Mutating a nanobody against a bacterial TLP18.3/Psb32/MOLO-1 protein

This site posed the problem of covering a largely helical surface where leucines and aromatic rings lie among charged and polar groups. Burying nonpolar surface generally pays, but a buried polar group needs a partner. The target was a bacterial TLP18.3/Psb32/MOLO-1 phosphatase superfamily protein, possibly a single domain of it. All structures, and all verdicts on whether binding rose, fell or held, came from computation rather than measurement.

Target: MEWSVRQGAPAELWQALVREAAARVGEPLDEPRESYLVFVLLRHQRDEQLLARTQALEWLHAQALPGSERSDALRDVGDRCLLIAGLYPGLAERRRVSVDYFIELGRGAYLGVAEAGRSGYATLFERLAGSYRELVRTLRAVRREAAFDLLEPASAARH

Starting nanobody: QVQLVESGGGLVQAGGSLRLSCAASGFTLSSYDMGWYRQAPGKEREFVAAIISSDGDTYYADSVKGRFTISRDNAKNTVYLQMNSLKPEDTAVYYCAVNSLKSGDGTSLLMYWGQGTQVTVSS

Co-folded model of the target and the binder:
Amino acid sequence: MEWSVRQGAPAELWQALVREAAARVGEPLDEPRESYLVFVLLRHQRDEQLLARTQALEWLHAQALPGSERSDALRDVGDRCLLIAGLYPGLAERRRVSVDYFIELGRGAYLGVAEAGRSGYATLFERLAGSYRELVRTLRAVRREAAFDLLEPASAARH
Amino acid sequence: QVQLVESGGGLVQAGGSLRLSCAASGFTLSSYDMGWYRQAPGKEREFVAAIISSDGDTYYADSVKGRFTISRDNAKNTVYLQMNSLKPEDTAVYYCAVNSLKSGDGTSLLMYWGQGTQVTVSS
Repeated sequence: MEWSVRQGAPAELWQALVREAAARVGEPLDEPRESYLVFVLLRHQRDEQLLARTQALEWLHAQALPGSERSDALRDVGDRCLLIAGLYPGLAERRRVSVDYFIELGRGAYLGVAEAGRSGYATLFERLAGSYRELVRTLRAVRREAAFDLLEPASAARH
Repeated sequence: QVQLVESGGGLVQAGGSLRLSCAASGFTLSSYDMGWYRQAPGKEREFVAAIISSDGDTYYADSVKGRFTISRDNAKNTVYLQMNSLKPEDTAVYYCAVNSLKSGDGTSLLMYWGQGTQVTVSS
């Protein structure tokens, strides 16, 4: 089966890949975290420039934003760092920046979302931050299963 | 002990210039991403400028682009903000801050903030 950015992989396909990968790395995800990881993967398919932004700058910008705008910006940083560390570790190497840099920045961003969030939302992002390395390992296992060019950054695909 | 100390603020007439300094101690400034921010009374904190450690690239808020320049002197462990063509709306307390990425345990939430320096632009 061929999937493409325009049509997007069905949510069921991503869910199956994530679930299998999480089980393979020995760290099965609960439903809220599994669903969120699937959401992040679906969002990536719809925004080919998501990984083109400098995450350090986006973090610095977020620190000046008010209320829900700050929380949304930090969530985006957390999502992008997760994708870079999990699916595109070669991007970190090409920029001469450690993968651990993205992990720490993204974990911190999710903690910022949790700190500003209400009950259920805060709990989810605390769990995402606390298991950030587990999520990265799951995405790396997903990467090993995927043979599609869609998992490469758009900028890298243009070479 | 990590410290950031801003200096160079003051009172200046519209159209004038000031140069702010942010001197760092307790860490090597060039190893970290950092930004300048400002906050006017009754307003929210606003991003002004950033310099990214990995490549030295600089970024500016639209409201200051072309008038302000961020720079770094690694020998003095200091970041500068050159502010030209100042306007009354630039009146604010200016802060420098650095992202503490090397803590390694989620304390990367930590932004180390300076004390701030007042800039007042009279018409």

Numbering is sequential along each chain rather than by an antibody scheme. All mutations were in the binder.

1. The first variant had threonine in place of Ser108, a CDR3 residue that grazed the target's Gly108. Predicted binding was essentially unchanged. Threonine only brushed the target's Glu104, Arg107 and Leu111, apparently too lightly to matter, and the starting design remained the running best.

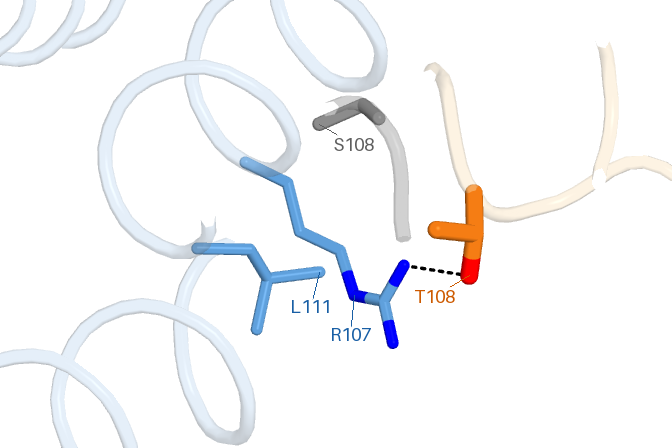
Threonine in place of Ser108 near target Arg107 and Leu111, with the old binder laid onto the new pose; old side chains are gray, new ones orange and target residues blue. Each close-up shows one of several predicted models, with close polar atoms joined by dashes; the text counts only contacts that most of the models share.

2. Glutamine was put in place of Met111 in CDR3, which lay against the target's Trp59, Leu60 and Gln63. The predicted effect was strongly negative, and no reliable pose emerged. Glutamine is about as large as methionine, so the likely problem was a polar amide on a mostly nonpolar patch.

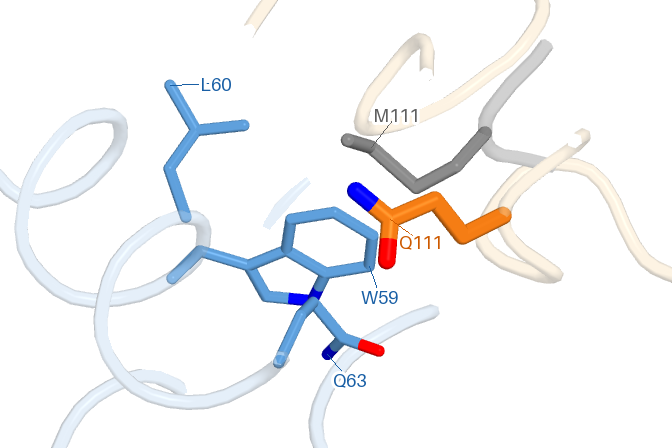
Glutamine in place of Met111, with target Trp59, Leu60 and Gln63.

3. This variant combined leucine in place of Asp33 in CDR1 with valine in place of Ile52 and serine in place of Tyr59 in CDR2. Asp33 had touched the target's Ala56 and hydrogen-bonded to its Tyr101, Ile52 had contacted Ala56 and Leu57, and Tyr59 had rested on Leu57. The variant ranked far worse and could not be placed with confidence. Losing a hydrogen-bond acceptor and shrinking the cover over Leu57 could each have contributed.

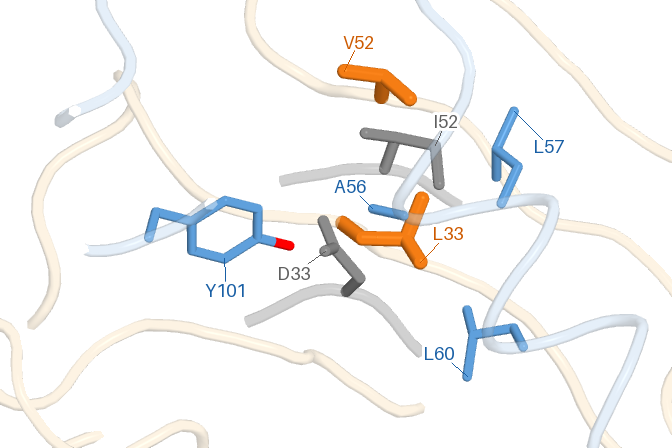
Leucine in place of Asp33 and valine in place of Ile52, with target Ala56, Leu57, Leu60 and Tyr101.

4. CDR3 received isoleucine in place of Asn99, histidine in place of Asp105 and isoleucine in place of Gly106. Asn99 had leaned on the target's Trp59, Asp105 had no persistent contact, and Gly106 had skimmed the target's Arg107 and Leu111. Predicted binding was sharply reduced, with no dependable pose. The branched side chains may have crowded the loop, though no mutation could be singled out.

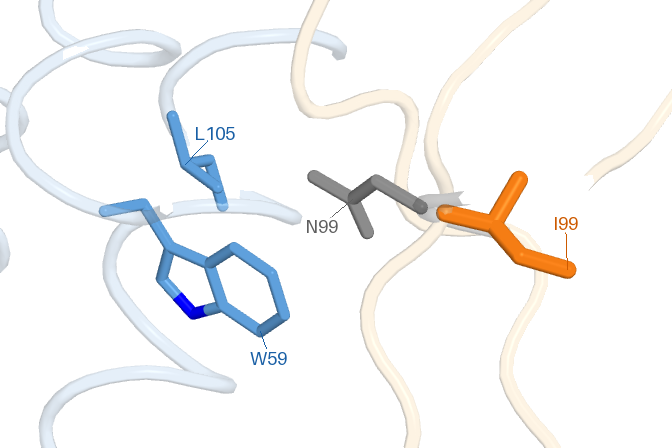
Isoleucine in place of Asn99, with target Trp59 and Leu105.

5. Leucine in place of Asp33 was then tested alone, at the position that met the target's Ala56 and Tyr101. It came out far behind in the prediction, again without a credible pose. This mutation was therefore enough to account for the result of variant 3, probably because leucine cannot accept a hydrogen bond from the tyrosine hydroxyl.

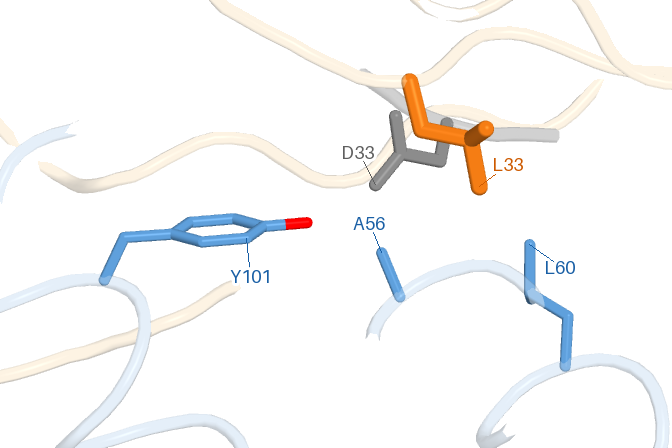
Leucine in place of Asp33, with target Ala56, Leu60 and Tyr101.

6. In CDR2, methionine in place of Ile52 was paired with glycine in place of Ser54. Ile52 had sat against the target's Ala56 and Leu57, while Ser54 just reached its Val97. The pair was predicted to impair binding severely, and the pose was uncertain. Both mutations add flexibility, which may have loosened the loop's fit.

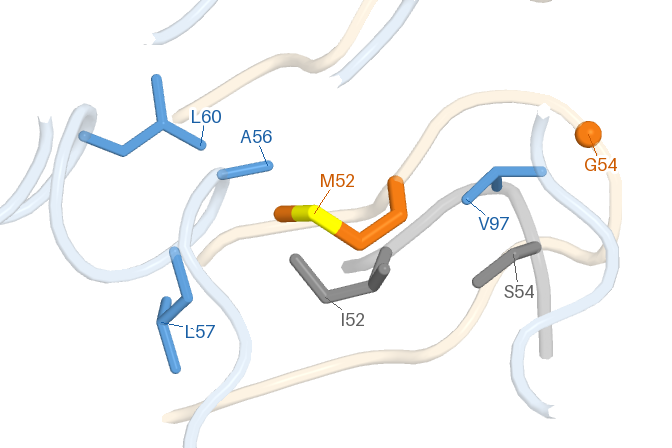
Methionine in place of Ile52 and glycine in place of Ser54, with target Ala56, Leu57, Leu60 and Val97.

7. Tyrosine was put in place of Ser54, the CDR2 residue in faint contact with the target's Val97. Predicted binding was improved. The ring packed against the target's Val97 and Tyr101, probably covering nonpolar surface that serine was too small to reach. Tyr54 was carried forward in the new running best.

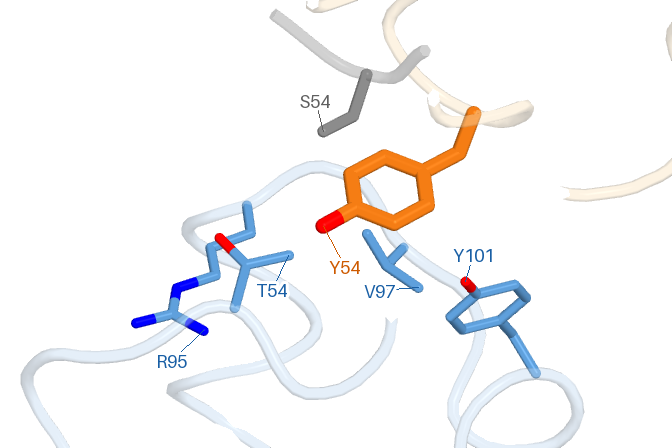
Tyrosine in place of Ser54, with target Thr54, Arg95, Val97 and Tyr101.

8. Tryptophan in place of Tyr59 in CDR2 came with glutamine in place of Gly106 and isoleucine in place of Ser108 in CDR3. Tyr59 had covered the target's Leu57, Gly106 had grazed its Leu111, and Ser108 now lacked a stable contact. This variant ranked worse than the running best. Tryptophan still lay on Leu57, while neither new CDR3 residue engaged the target consistently. The added bulk found no new partners, but the contacts did not explain the decline.

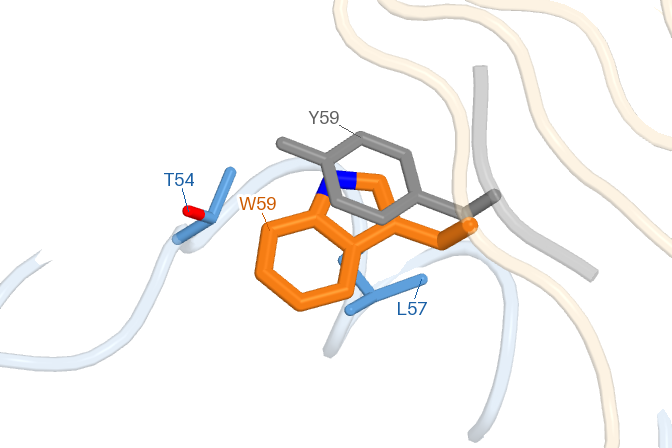
Tryptophan in place of Tyr59, with target Thr54 and Leu57.

9. CDR3 was given glycine in place of Asp105 and serine in place of Leu109. Neither old residue held a steady contact in the running best, although Leu109 had touched the target in the starting design. The predicted effect was positive. Gly105 only brushed the target's Arg107, Ser109 had no lasting contact, and the binder's Leu110 left the target's Gly108. These contacts offered no explanation, though the smaller residues may have let the loop settle differently. Both mutations were kept.

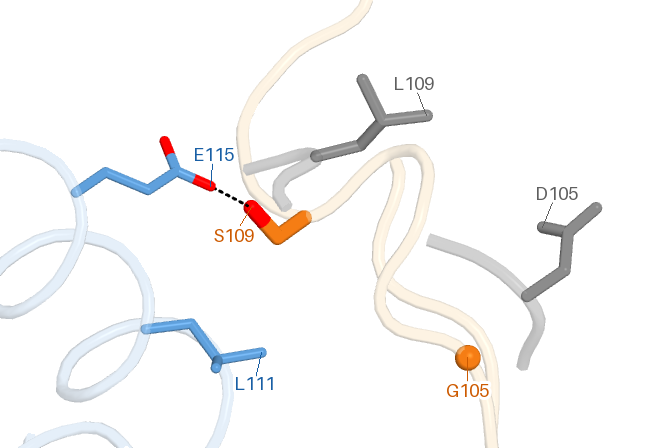
Serine in place of Leu109 and glycine in place of Asp105, with target Leu111 and Glu115.

10. This variant had leucine in place of Gly35 in CDR1, plus valine in place of Leu101 and isoleucine in place of Leu110 in CDR3. Gly35 had lightly touched the target's Leu60, Leu101 had packed against its Leu105, and Leu110 against its Trp59. Predicted binding was greatly reduced, and no trustworthy pose was found. Crowding at position 35 and shorter reach at position 101 were both plausible causes.

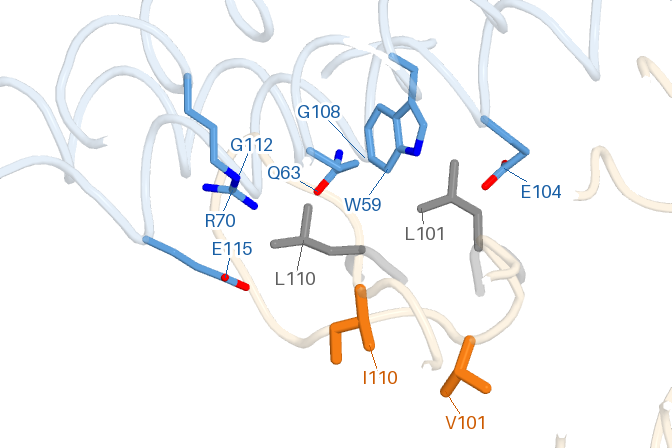
Valine in place of Leu101 and isoleucine in place of Leu110, laid onto the earlier design's pose, with target residues including Trp59, Gln63 and Glu104.

11. CDR3 took proline in place of Ser108, lysine in place of Leu110 and isoleucine in place of Met111. Ser108 had no regular partner, Leu110 had lain on the target's Trp59, and Met111 on its Trp59, Leu60 and Gln63. The variant came out ahead in the prediction. The pose shifted: Pro108 packed against the target's Arg107 and Leu111, Ile111 retained Trp59 and Gln63, and Lys110 merely grazed Trp59. The binder's Ser109 now packed against and hydrogen-bonded to Trp59, and formed a backbone-to-backbone hydrogen bond with the target's Glu104. Proline may have stiffened the loop in a favorable shape, but the gain belonged to the set, and all three mutations entered the running best.

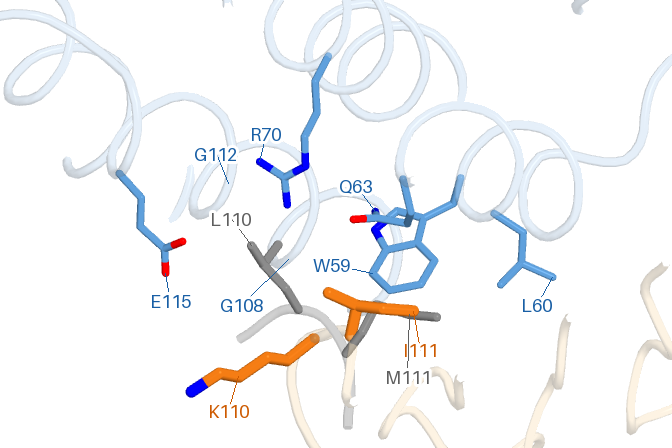
Isoleucine in place of Met111 and lysine in place of Leu110, with target residues including Trp59, Leu60 and Gln63.

12. Tryptophan in place of Tyr59 returned, this time with alanine in place of Pro108. Tyr59 had contacted the target's Leu57, and Pro108 its Arg107 and Leu111. The predicted effect was negative. Tryptophan kept Leu57, while Ala108 kept Arg107 and made a backbone hydrogen bond to the target's Glu104 but no longer packed on Leu111. The binder's Ser109 lost its hydrogen bonds to the target's Trp59 and Leu105 backbone. This suggested that proline had helped position its neighbor, although tryptophan, present in both this variant and variant 8, may also have been costly.

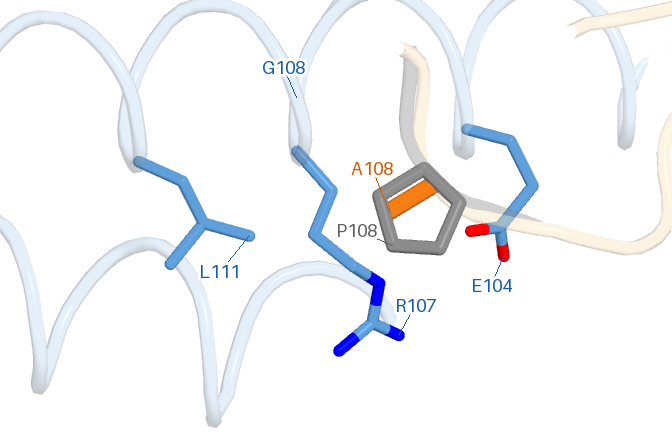
Alanine in place of Pro108, with target Glu104, Arg107, Gly108 and Leu111.

13. Valine was put in place of Leu29 in CDR1, and arginine in place of Ser103 in CDR3. Leu29 had no steady target contact, and Ser103 had skimmed the target's Val97 and Tyr101. The variant ranked about level with the running best, which was retained. Val29 remained disengaged and Arg103 packed against Val97, a contact that may have been too peripheral to help.

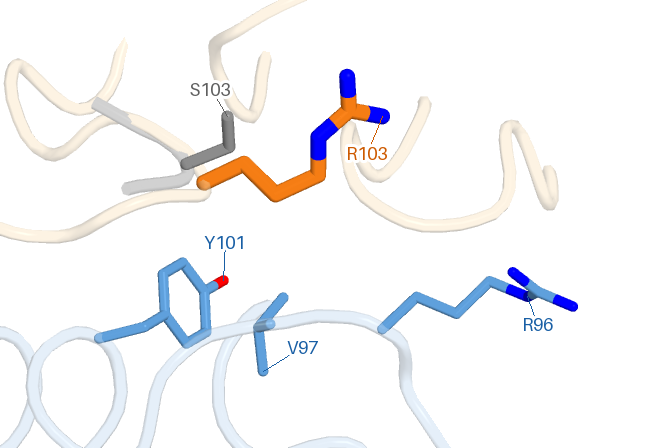
Arginine in place of Ser103, with target Arg96, Val97 and Tyr101.

14. Arginine in place of Ser109 was combined with valine in place of Ile111 in CDR3. Ser109 had packed against the target's Trp59 and Leu105 and hydrogen-bonded to Trp59 and the backbones of Glu104 and Leu105. Ile111 had touched the target's Trp59 and Gln63. The variant ranked far worse. Val111 kept both partners, but Arg109 retained only the packing on Leu105, and the binder's Leu101 lost the target's Tyr101, Glu104 and Leu105. Arginine was the likelier cause, its bulk perhaps prying the loop off the helix, though it was not tested alone.

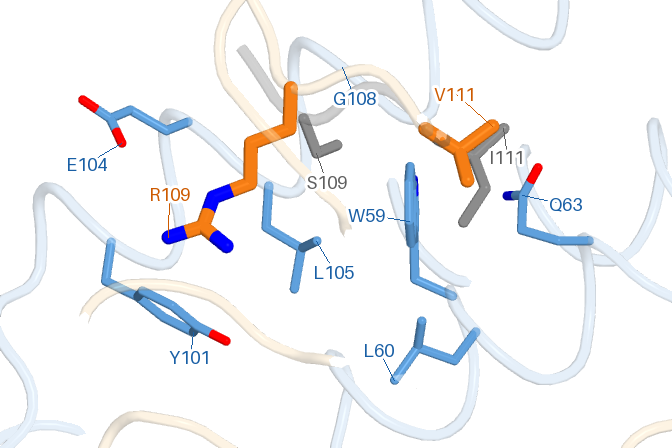
Arginine in place of Ser109 and valine in place of Ile111, with target residues including Trp59, Gln63, Glu104 and Leu105.

15. CDR3 received lysine in place of Thr107 and valine in place of Lys110, residues that had only brushed the target's Glu104 and Trp59, respectively. Predicted binding was reduced. The replacements made the same faint contacts, with no salt bridge from Lys107 to Glu104, while the binder's Ser109 lost its hydrogen bond to the target's Leu105 backbone. The mutations may have acted indirectly through loop shape.

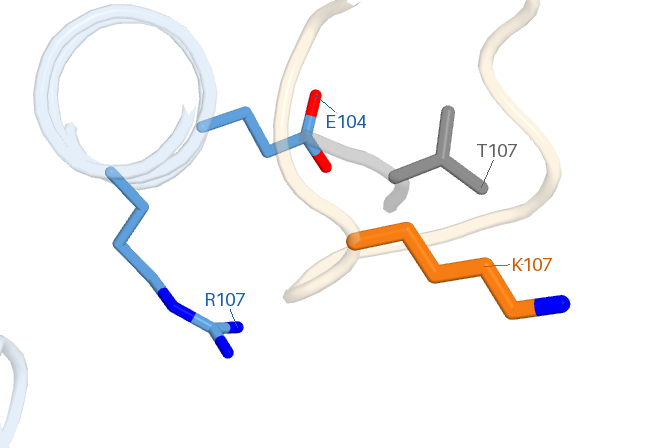
Lysine in place of Thr107, with target Glu104 and Arg107.

16. This variant carried alanine in place of Asn99, serine in place of Gly105 and glutamate in place of Ser109, all in CDR3. Asn99 had rested on the target's Trp59, Gly105 had grazed its Asp100 and Tyr101, and Ser109 had hydrogen-bonded to its Trp59, Glu104 and Leu105. The combination was predicted to impair binding greatly and gave no convincing pose. Glutamate probably put bulk and negative charge too close to Glu104 and the helix backbone, although the other mutations may have contributed.

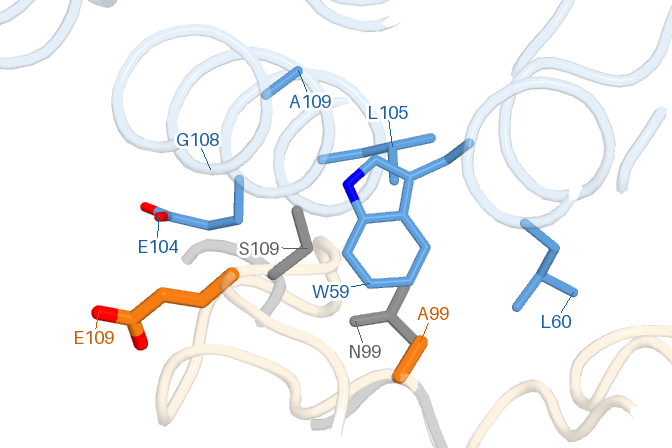
Glutamate in place of Ser109 and alanine in place of Asn99, laid onto the earlier design's pose, with target residues including Trp59, Glu104 and Leu105.

Variant 11 was the best overall. It differed from the starting design by Tyr54, Gly105, Pro108, Ser109, Lys110 and Ile111, ranked far better in predicted binding, and had a confidently modelled interface.

Final nanobody: QVQLVESGGGLVQAGGSLRLSCAASGFTLSSYDMGWYRQAPGKEREFVAAIISYDGDTYYADSVKGRFTISRDNAKNTVYLQMNSLKPEDTAVYYCAVNSLKSGGGTPSKIYWGQGTQVTVSS

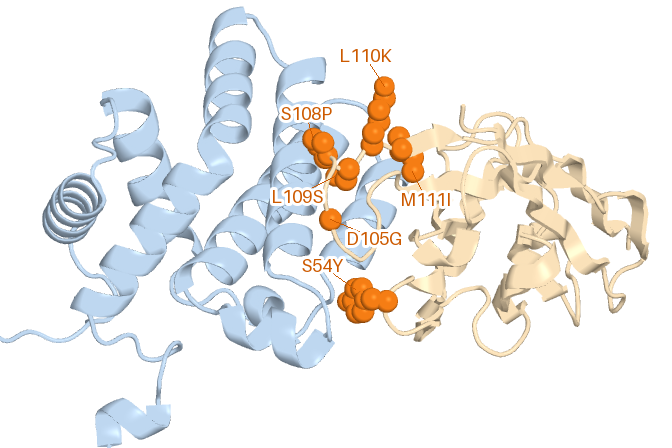
The whole final complex, with the target pale blue, the binder pale orange and the side chains that differ from the start as orange spheres.

The predictions favored a binder that gripped the target's helices around Trp59 and Glu104 with CDR3. That loop used a small hydroxyl side chain at position 109 for hydrogen bonding, proline at 108 against the target's Arg107 and Leu111, and a nonpolar residue at 111 against Trp59 and Gln63. The binder's Asn99 also lay on Trp59, its Leu101 covered the target's Tyr101, Glu104 and Leu105, and its Gly106 backbone hydrogen-bonded to the target's Asp100.

Outside CDR3, the predictions favored a hydrogen-bond acceptor at position 33 for the target's Tyr101, and tyrosine at 54, which in the final model packed against the target's Arg95, Val97 and Tyr101 and hydrogen-bonded to Arg95. The binder's Ile52 and Tyr59 covered the target's Ala56 and Leu57. Framework residues Tyr37, Glu44, Phe47 and Trp113, which were never mutated, met the target between Leu57 and Pro66, with Tyr37 hydrogen-bonding to the Leu60 backbone.

The clearest things to avoid, according to the predictions, were leucine at position 33 and glutamine at 111, each tested alone. Combined mutations argued less directly against large charged residues at 109, tryptophan at 59, and replacing Ile52, Asn99, Leu101, Gly106 or Pro108.